# Recognizing a Strand-Centered Surface on a DUF1893 Domain Protein

The target is a DUF1893 domain-containing protein from Bacillota, a large phylum of bacteria; the sequence shown may be one domain of it. The binder is a nanobody, a single antibody domain of 113 residues that meets its target mainly through three loops, CDR1, CDR2 and CDR3. Both chains are numbered sequentially from their first residue. All structures and outcomes here are computed by a model, not measured.

Target sequence: MKDLELAKESLIQRDLTIAIAKEDKIIFTSTDKGIKPIYTAVLELKEDLRGASIADRVIGRAAAILCKYAGIRKLYTKLISDEAIKILENGSISFFYDESSPYIKNRDKTDMCPVEKLSQEVESPEELIQKISEFLDRMKQRA

Starting binder sequence: DVQLVESGGGLVQPGGSLRLSCAASESSFSLYTMAWYRQGPGEQRELVAVINSPGYTMYADSVKGRFTISRDNAKNMVYLLMSNLRPEDTAVYYCNRYSGEPWGQGTQVTVSS

The predicted pose of the binder on its target:
């Protein structure tokens, strides 16, 4: 409970999109939106994420798969999707949320979030990581 | 919104047990993670226990093994079973969503010999 509450408090008080805590310390934070923060944390921190607690503003299917892959122990989010719950409920992650919703919408609230759509096509964490890499590269080229 | 009414508090001797209840008026109760908090004399409010809709739980170290949170989604109820009570468990206990607002009146638990 201690690490998860530290992460949750940091997320809220510092207005972050993600905070990760382990051994009574914050080890990662970001204000970037979308899948990029958790994707970056997984790639950069690797084994340091095992047993960590994460607080994130929104957890969809993609983020849930990444949390399992990284060995996250505890998870808090303001909004969780039903698909993310399905990923997490049969595993060892203790997860808690303010509210659940059938799916994570795009910014216009007109359709499903692009990363949520992408995640429906894959089963393995390795394939998901590759597809997220490709998605993020496309976002950079559009800038 | 959500109206939450806590009950079941009282005076109990050390080693005793109490069961707190929380009635929610919200029709979407099953969408929320629910929690019990407490505030002791001169202290800040602290998280005691958490339960999500599928039934996953988490406890403060100070109460782990002695307290049990449960919920009945059909009745919109949350419970806190407190066993082996100690004087330091004396507090006003609050039921709330894990988001933490708004707060009700709470229910007083006093553990004294």
């Amino acid at each position: 409970m201690k690490d998860l509450e530290l992460a949750k408090e940091s997320l809220i008080q510092r207005d972050l999109t993600i905070a990760i805590a382990k051994e009574d310390k914050i080890i990662f934070t970001s204000t970037d939106k979308g899948i990029k923060p958790i994707y970056t944390a997984v790639l950069e921190l690797k084994e340091d994420l095992r047993g960590a607690s994460i607080a994130d503003r929104v957890i969809g299917r993609a983020a849930a798969i990444l949390c399992k892959y990284a060995g996250i122990r505890k998870l808090y989010t303001k909004l969780i999707s039903d698909e993310a719950i399905k990923i997490l409920e049969n595993g060892s992650i203790s997860f808690f949320y303010d509210e659940s919703s059938p799916y994570i919408k795009n910014r216009d609230k007109t359709d499903m979030c692009p990363v949520e759509k992408l995640s429906q096509e894959v089963e393995s964490p390795e394939e998901l990581i590759q597809k997220i890499s490709e998605f993020l590269d496309r976002m950079k080229q559009r800038a | 919104d959500v109206q939450l009414v806590e009950s079941g508090g009282g005076l109990v001797q050390p080693g005793g047990s109490l069961r707190l209840s929380c009635a929610a008026s919200e029709s979407s109760f099953s969408l929320y993670t629910m929690a019990w908090y407490r505030q002791g004399p001169g202290e800040q409010r602290e998280l005691v226990a958490v339960i999500n809709s599928p039934g996953y739980t988490m406890y403060a170290d100070s109460v782990k093994g002695r307290f049990t949170i449960s919920r009945d989604n059909a009745k919109n109820m949350v419970y806190l079973l407190m066993s082996n009570l100690r004087p330091e468990d004396t507090a006003v206990y609050y039921c709330n969503r894990y988001s933490g607002e708004p707060w009700g009146q709470g229910t007083q638990v006093t553990v004294s010999s």

The site centers on a target strand carrying Phe95, Phe96 and Tyr97, continuing through Glu99 to Ser100. Beside it lie the N-terminal residues Met1, Leu4, Glu5 and Lys8, the strand residues Lys74 and Tyr76, and the helical Glu89. It is a mixed surface, with aromatic rings at the middle and charges around them.

In the starting model, binder Thr33, Val50, Met58 and Tyr98 all pack against target Phe96. Binder Thr33 and Asn52 hydrogen-bond through their side chains to the target backbone, at Tyr97 and Phe95. Binder Leu31 pairs backbone to backbone with target Ser100, Tyr32 packs on Glu99, and Tyr56 lies against Glu89 and Phe95. Each variant below is built on the best design so far, which at first is this starting binder.

## Thr33Met/Tyr98Val

Predicted binding verdict for Thr33Met/Tyr98Val in the binder: far worse, so the starting design is kept. Thr33, in CDR1, packs on target Phe96 and hydrogen-bonds to the backbone of Tyr97. Tyr98, in CDR3, hydrogen-bonds to target Glu5 and packs on Glu5, Lys8, Tyr76 and Phe96. The model places neither new side chain with confidence. A likely reason is lost polarity, since neither methionine nor valine can replace the original side chain's hydrogen bond. The two effects can't be separated here.

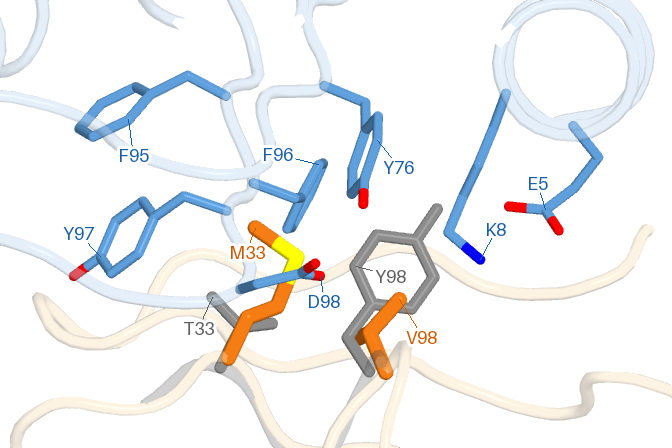
Thr33Met/Tyr98Val laid onto the earlier design's pose, with target residues including Glu5, Lys8, Phe96 and Tyr97; the old side chains are gray, the new ones orange and the target's residues blue. Dashes in these pictures mark polar contacts in a single prediction; the text goes by what most predictions agree on, which may be fewer bonds.

## Met58Arg

For the Met58Arg variant, we'd expect binding to be far weaker than that of the best design so far, which stays in place. Met58, in CDR2, packs on target Met1, Leu4, Lys74 and Phe96. Arginine at this position has no reliable modelled placement. It would bring a positive charge to a largely nonpolar patch that also holds the positively charged Lys74, which probably explains the loss.

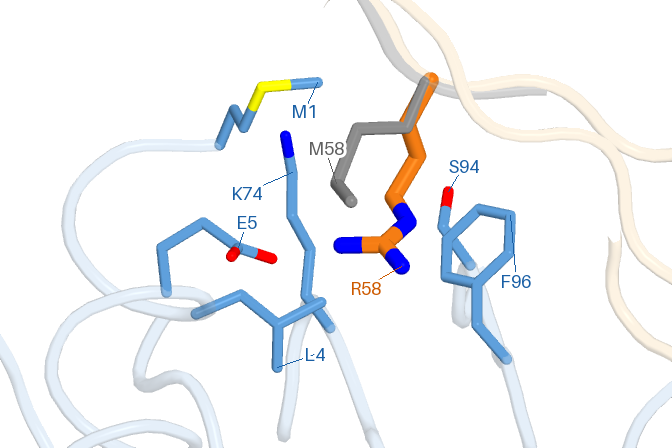
Met58Arg laid onto the earlier design's pose, with target Met1, Leu4, Lys74 and Phe96 among the residues drawn.

## Leu31Arg/Ser99Gly

The variant Leu31Arg/Ser99Gly behaves, in the model, as a greatly improved binder, and it becomes the best design so far. Leu31, in CDR1, offered only a backbone hydrogen bond to target Ser100. Arg31 keeps that bond and adds a salt bridge with Asp82, a further hydrogen bond to Ser100, and packing on Ser100, Ser101 and Pro102. Residue 99, in CDR3, makes only slight contact either way, with Asp98 before and Lys8 after. The new charge pairing with Asp82 is a plausible source of the gain, but this variant alone can't divide the credit.

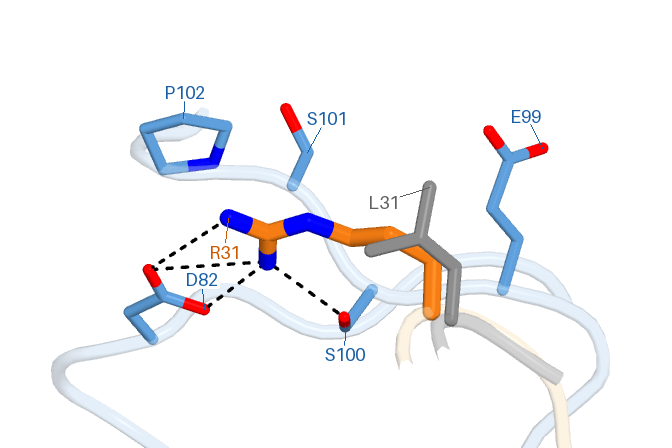
Leu31Arg beside target Asp82, Glu99, Ser100, Ser101 and Pro102.

## Arg31Leu

Swapping in Arg31Leu is predicted to leave the nanobody a far weaker binder of the target, so Arg31 is retained. This substitution restores the original leucine while Gly99 stays. The salt bridge with target Asp82 disappears, along with the packing on Ser100, Ser101 and Pro102; only the backbone pairing with Ser100 remains. Binder Tyr56 also loses its packing on Phe96. Leucine has no charge to offer Asp82, which fits the result. Because position 31 changes alone, the variant isolates a large predicted contribution from Arg31.

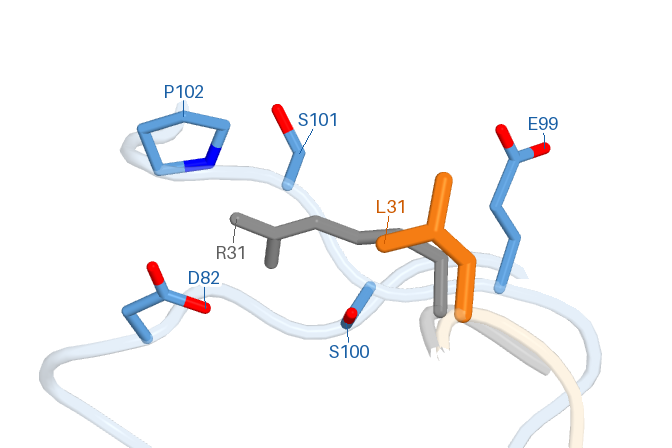
Arg31Leu, with target Asp82, Glu99, Ser100, Ser101 and Pro102.

## Tyr56Asp

If we had to sum up the predicted effect of Tyr56Asp in a word, it would be neutral; the best design so far is left unchanged. Tyr56, in CDR2, now packs on target Glu89, Ser94, Phe95 and Phe96 and hydrogen-bonds to the backbone of Gly91. Asp56 makes only slight contact with Ile93, Phe95 and Phe96. The contacts alone don't explain why so much can be lost at so little predicted cost, though they suggest that tyrosine's are not essential.

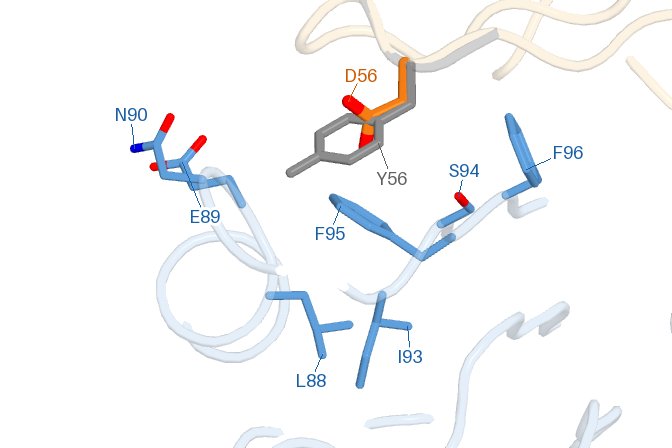
Tyr56Asp near target Glu89, Ile93, Ser94, Phe95 and Phe96.

## Thr33Pro/Tyr56Phe

Predicted binding verdict for Thr33Pro/Tyr56Phe in the binder: far worse, and the pair is not carried forward. Pro33 packs on target Phe96 and Tyr97 but loses threonine's hydrogen bond to the Tyr97 backbone. Phe56 still packs on Glu89 and Phe95, and picks up Ile93, without tyrosine's hydrogen bond to Gly91. Nearby, Arg31 loses its backbone pairing with Ser100 and its packing on Ser100 and Ser101. Proline's side chain cannot form the hydrogen bond that threonine's does, which may contribute, but the variant does not show which substitution matters more.

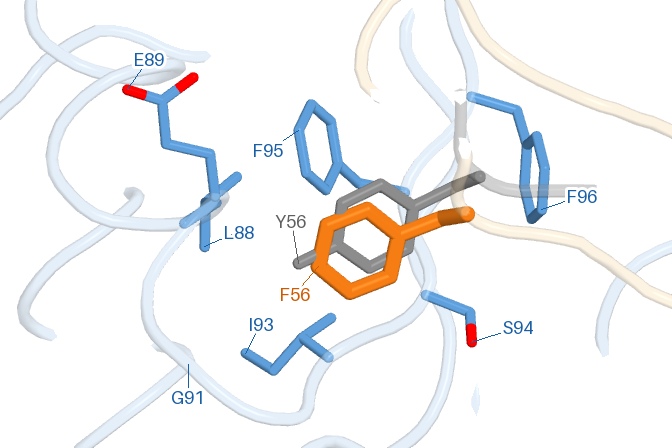
Tyr56Phe, from the Thr33Pro/Tyr56Phe variant, near target Glu89, Gly91, Ile93, Phe95 and Phe96.

## Arg31Lys/Thr33Ser

For the Arg31Lys/Thr33Ser variant, we'd expect binding to be far weaker than that of the best design so far, which is kept. Lys31 retains the positive charge but pairs with target Glu99 instead of Asp82, and the packing on Ser100, Ser101 and Pro102 is gone. Ser33 preserves the hydrogen bond to the Tyr97 backbone, but packs on Tyr97 rather than Phe96. The smaller serine may cover the aromatic surface less well; how much each substitution costs is unresolved here.

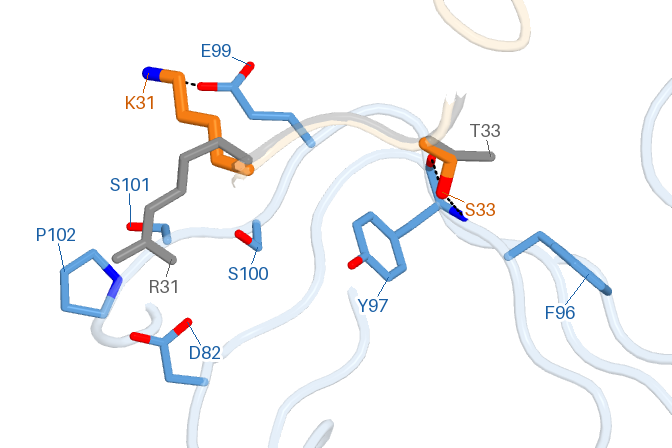
Arg31Lys/Thr33Ser, with target Asp82, Phe96, Tyr97, Glu99 and Ser100 among the residues drawn.

## Ser53Asn

The Ser53Asn variant behaves as a compromised binder in the prediction, by a plain rather than a large margin, and Ser53 stays. In CDR2, Ser53 only grazes target Tyr97. Asn53 gains a hydrogen bond to Tyr97 from its own backbone, while binder Tyr56 loses its packing on Phe96. These changes point in opposite directions and don't clearly account for the decline.

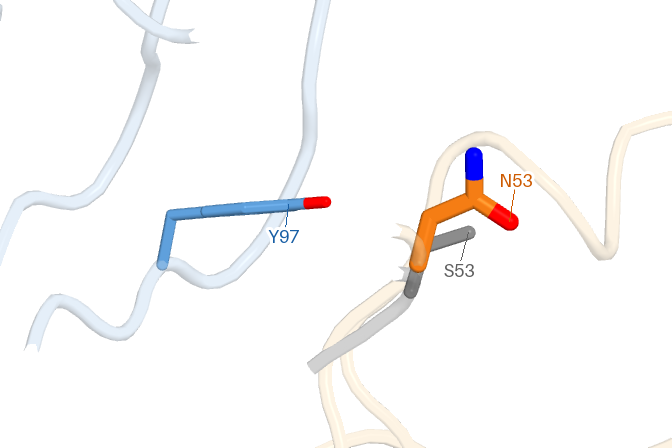
Ser53Asn beside target Tyr97.

## Arg31Ile/Ser53Asn

Swapping in Arg31Ile/Ser53Asn is predicted to leave a far weaker binder of the target, so neither substitution is adopted. Ile31 keeps the backbone pairing with target Ser100 and packs on Glu99, but the salt bridge with Asp82 is lost. Asn53 touches Tyr97 only lightly. An uncharged side chain at position 31 cannot answer Asp82, a likely part of the problem. Ser53Asn alone was also predicted to be worse, so the loss need not come from one position.

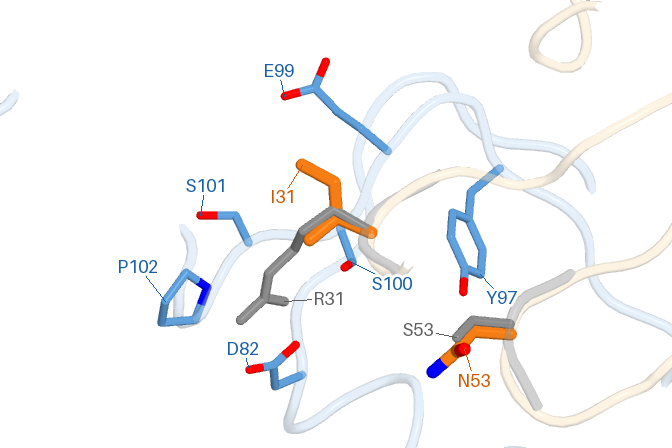
Arg31Ile/Ser53Asn, with target Asp82, Tyr97, Glu99, Ser100, Ser101 and Pro102.

## Tyr32Phe/Thr57Ile

In a word, the predicted effect of Tyr32Phe/Thr57Ile is worse, plainly but not drastically, and the best design so far stands. In CDR1, Phe32 packs on target Glu99 just as Tyr32 does. In CDR2, residue 57 grazes Phe96 before and after. Thr33 even gains a backbone hydrogen bond with Asp98. The contacts offer no explanation for the decline, and the two substitutions remain entangled.

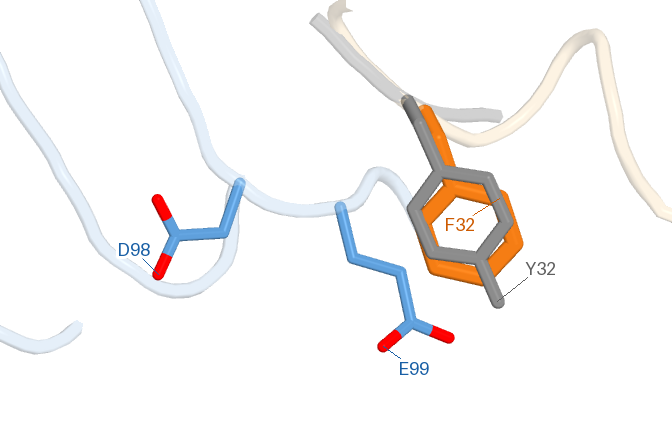
Tyr32Phe, from the Tyr32Phe/Thr57Ile variant, near target Asp98 and Glu99.

## Gly99Pro

Predicted binding verdict for Gly99Pro in the binder: far worse, so Gly99 remains. Glycine, in CDR3, only skims target Lys8, whereas Pro99 packs on Asp98. Elsewhere Thr33 gains a backbone hydrogen bond with Asp98 and Pro54 packs on Tyr97, but Tyr56 loses its hydrogen bond to Gly91 and its packing on Ser94 and Phe96. Proline's greater bulk may disturb the fit, though the contacts do not fully explain so large a drop.

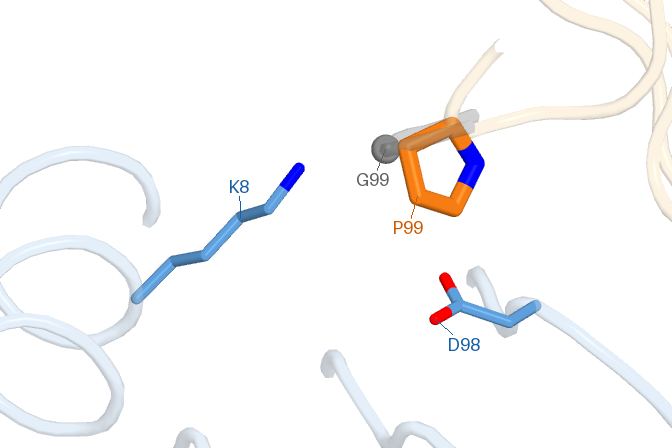
Gly99Pro, with target Lys8 and Asp98.

## Tyr98Arg

For the Tyr98Arg variant, we'd expect binding to be far weaker than that of the best design so far, and Tyr98 is retained. In that design, Tyr98 hydrogen-bonds to target Glu5 and packs on Lys8, Tyr76 and Phe96. The model gives Arg98 no dependable position. Arginine lacks tyrosine's aromatic ring and brings a positive charge near Lys8, a plausible reason for the loss even with Glu5 close by.

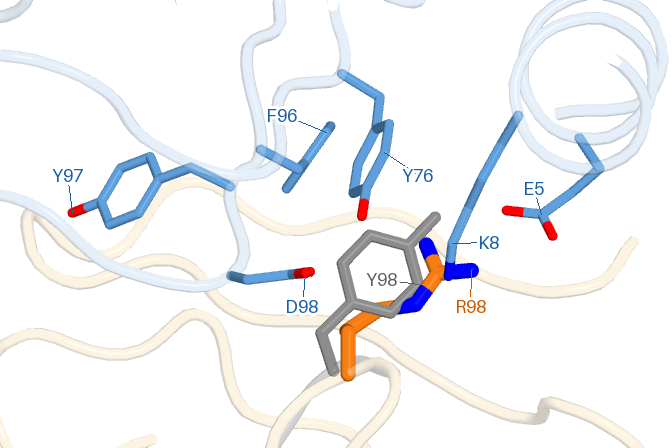
Tyr98Arg laid onto the earlier design's pose, with target Glu5, Lys8, Tyr76 and Phe96 among the residues drawn.

## Tyr56Val

The Tyr56Val variant behaves as an improved binder in the prediction, by a plain margin, and becomes the best design so far. Val56 gives up tyrosine's hydrogen bond to the target's Gly91 backbone and its packing on Glu89 and Phe95, keeping only Ser94 and Phe96. A small nonpolar side chain may suit the surface of Phe96, but a shorter contact list doesn't by itself explain a gain.

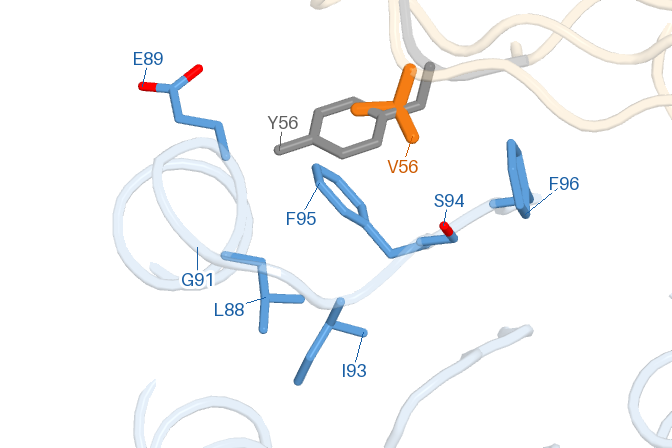
Tyr56Val near target Glu89, Gly91, Ser94, Phe95 and Phe96.

## Pro54Trp

Swapping in Pro54Trp is predicted to leave a far weaker binder of the target, so Pro54 is kept. In CDR2, Pro54 lightly touches target Ile85, Glu89, Phe95 and Tyr97. Trp54 packs on Ile85, while Thr33 and Ser53 each gain a hydrogen bond with Tyr97. These additions evidently don't compensate in the model; tryptophan may simply be too large for this position.

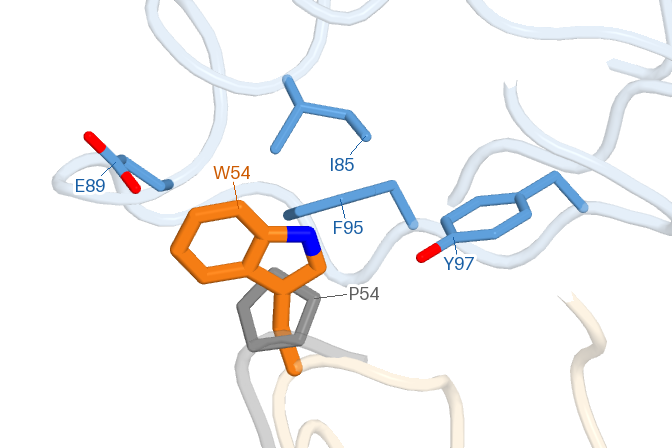
Pro54Trp, with target Ile85, Glu89, Phe95 and Tyr97.

## Arg31Lys

In a word, the predicted effect of Arg31Lys is worse, by a large margin, and Arg31 stays. Here the substitution stands alone, with Thr33 intact and Val56 in place. Lys31 keeps the backbone pairing with target Ser100 but forms its salt bridge with Glu99, not Asp82, and loses the packing on Ser100, Ser101 and Pro102. Positive charge alone is apparently not enough; arginine's larger side chain may be needed to combine these contacts.

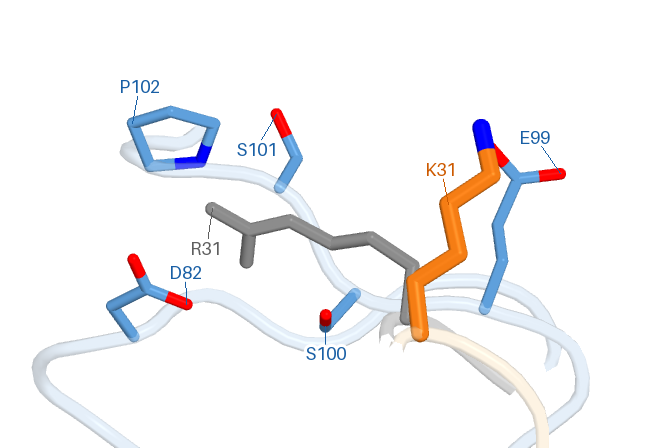
Arg31Lys beside target Asp82, Glu99, Ser100, Ser101 and Pro102.

## Arg31Asn/Asn52Tyr

Predicted binding verdict for Arg31Asn/Asn52Tyr in the binder: far worse, and the best design so far is unchanged. Asn52, in CDR2, hydrogen-bonds through its side chain to the target's Phe95 backbone and packs on Tyr97. Neither new residue is confidently placed. Asn31 lacks the charge to pair with Asp82, a probable contributor, but the cost of Asn52Tyr cannot be separated out.

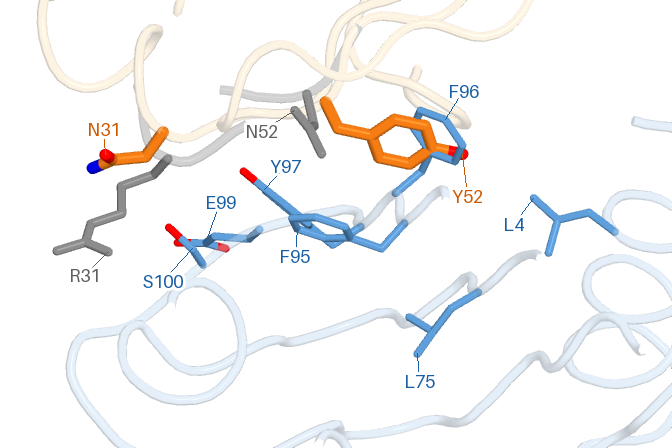
Arg31Asn/Asn52Tyr laid onto the earlier design's pose, with target Phe95, Phe96, Tyr97, Glu99 and Ser100 among the residues drawn.

## The best design overall

The best design overall carries Leu31Arg, Tyr56Val and Ser99Gly, and is predicted to bind far better than the starting binder.

Final binder sequence: DVQLVESGGGLVQPGGSLRLSCAASESSFSRYTMAWYRQGPGEQRELVAVINSPGVTMYADSVKGRFTISRDNAKNMVYLLMSNLRPEDTAVYYCNRYGGEPWGQGTQVTVSS

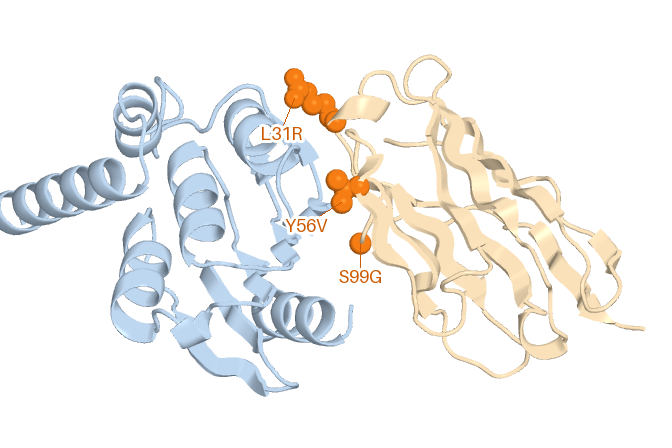
The whole final complex, with the target pale blue, the binder pale orange and the side chains that differ from the start shown as orange spheres.

## What this target wants from a binder

The predictions favor arginine at binder position 31 most clearly. It joins a salt bridge with target Asp82 to contacts along Ser100, Ser101 and Pro102. Leucine and lysine, each tested alone, are predicted to be far worse; isoleucine and asparagine appear only in combinations, which also fall far short.

Around target Phe96, the predictions favor keeping Tyr98, whose aromatic ring and hydrogen bond to Glu5 arginine does not replace, and Met58, where a positive charge is costly. Thr33 both packs on Phe96 and hydrogen-bonds to the Tyr97 backbone. Its replacements were all tested alongside other changes, so its importance is likely rather than isolated. The same caution applies to Asn52, which reaches the Phe95 backbone.

Position 56 is more permissive: aspartate is predicted to match tyrosine, and small, nonpolar valine to surpass it. At the edges, the predictions favor leaving Ser53 and Pro54 alone, and avoiding proline at position 99. Whether glycine there improves on serine remains untested by itself.

Overall, the predictions favor a binder that covers Phe96 with well-fitted side chains, hydrogen-bonds to the neighboring strand backbone, and reaches Asp82 with arginine. They disfavor misplaced positive charge and added bulk at the loop positions tested. A longer contact list is not, by itself, a sign of a better design.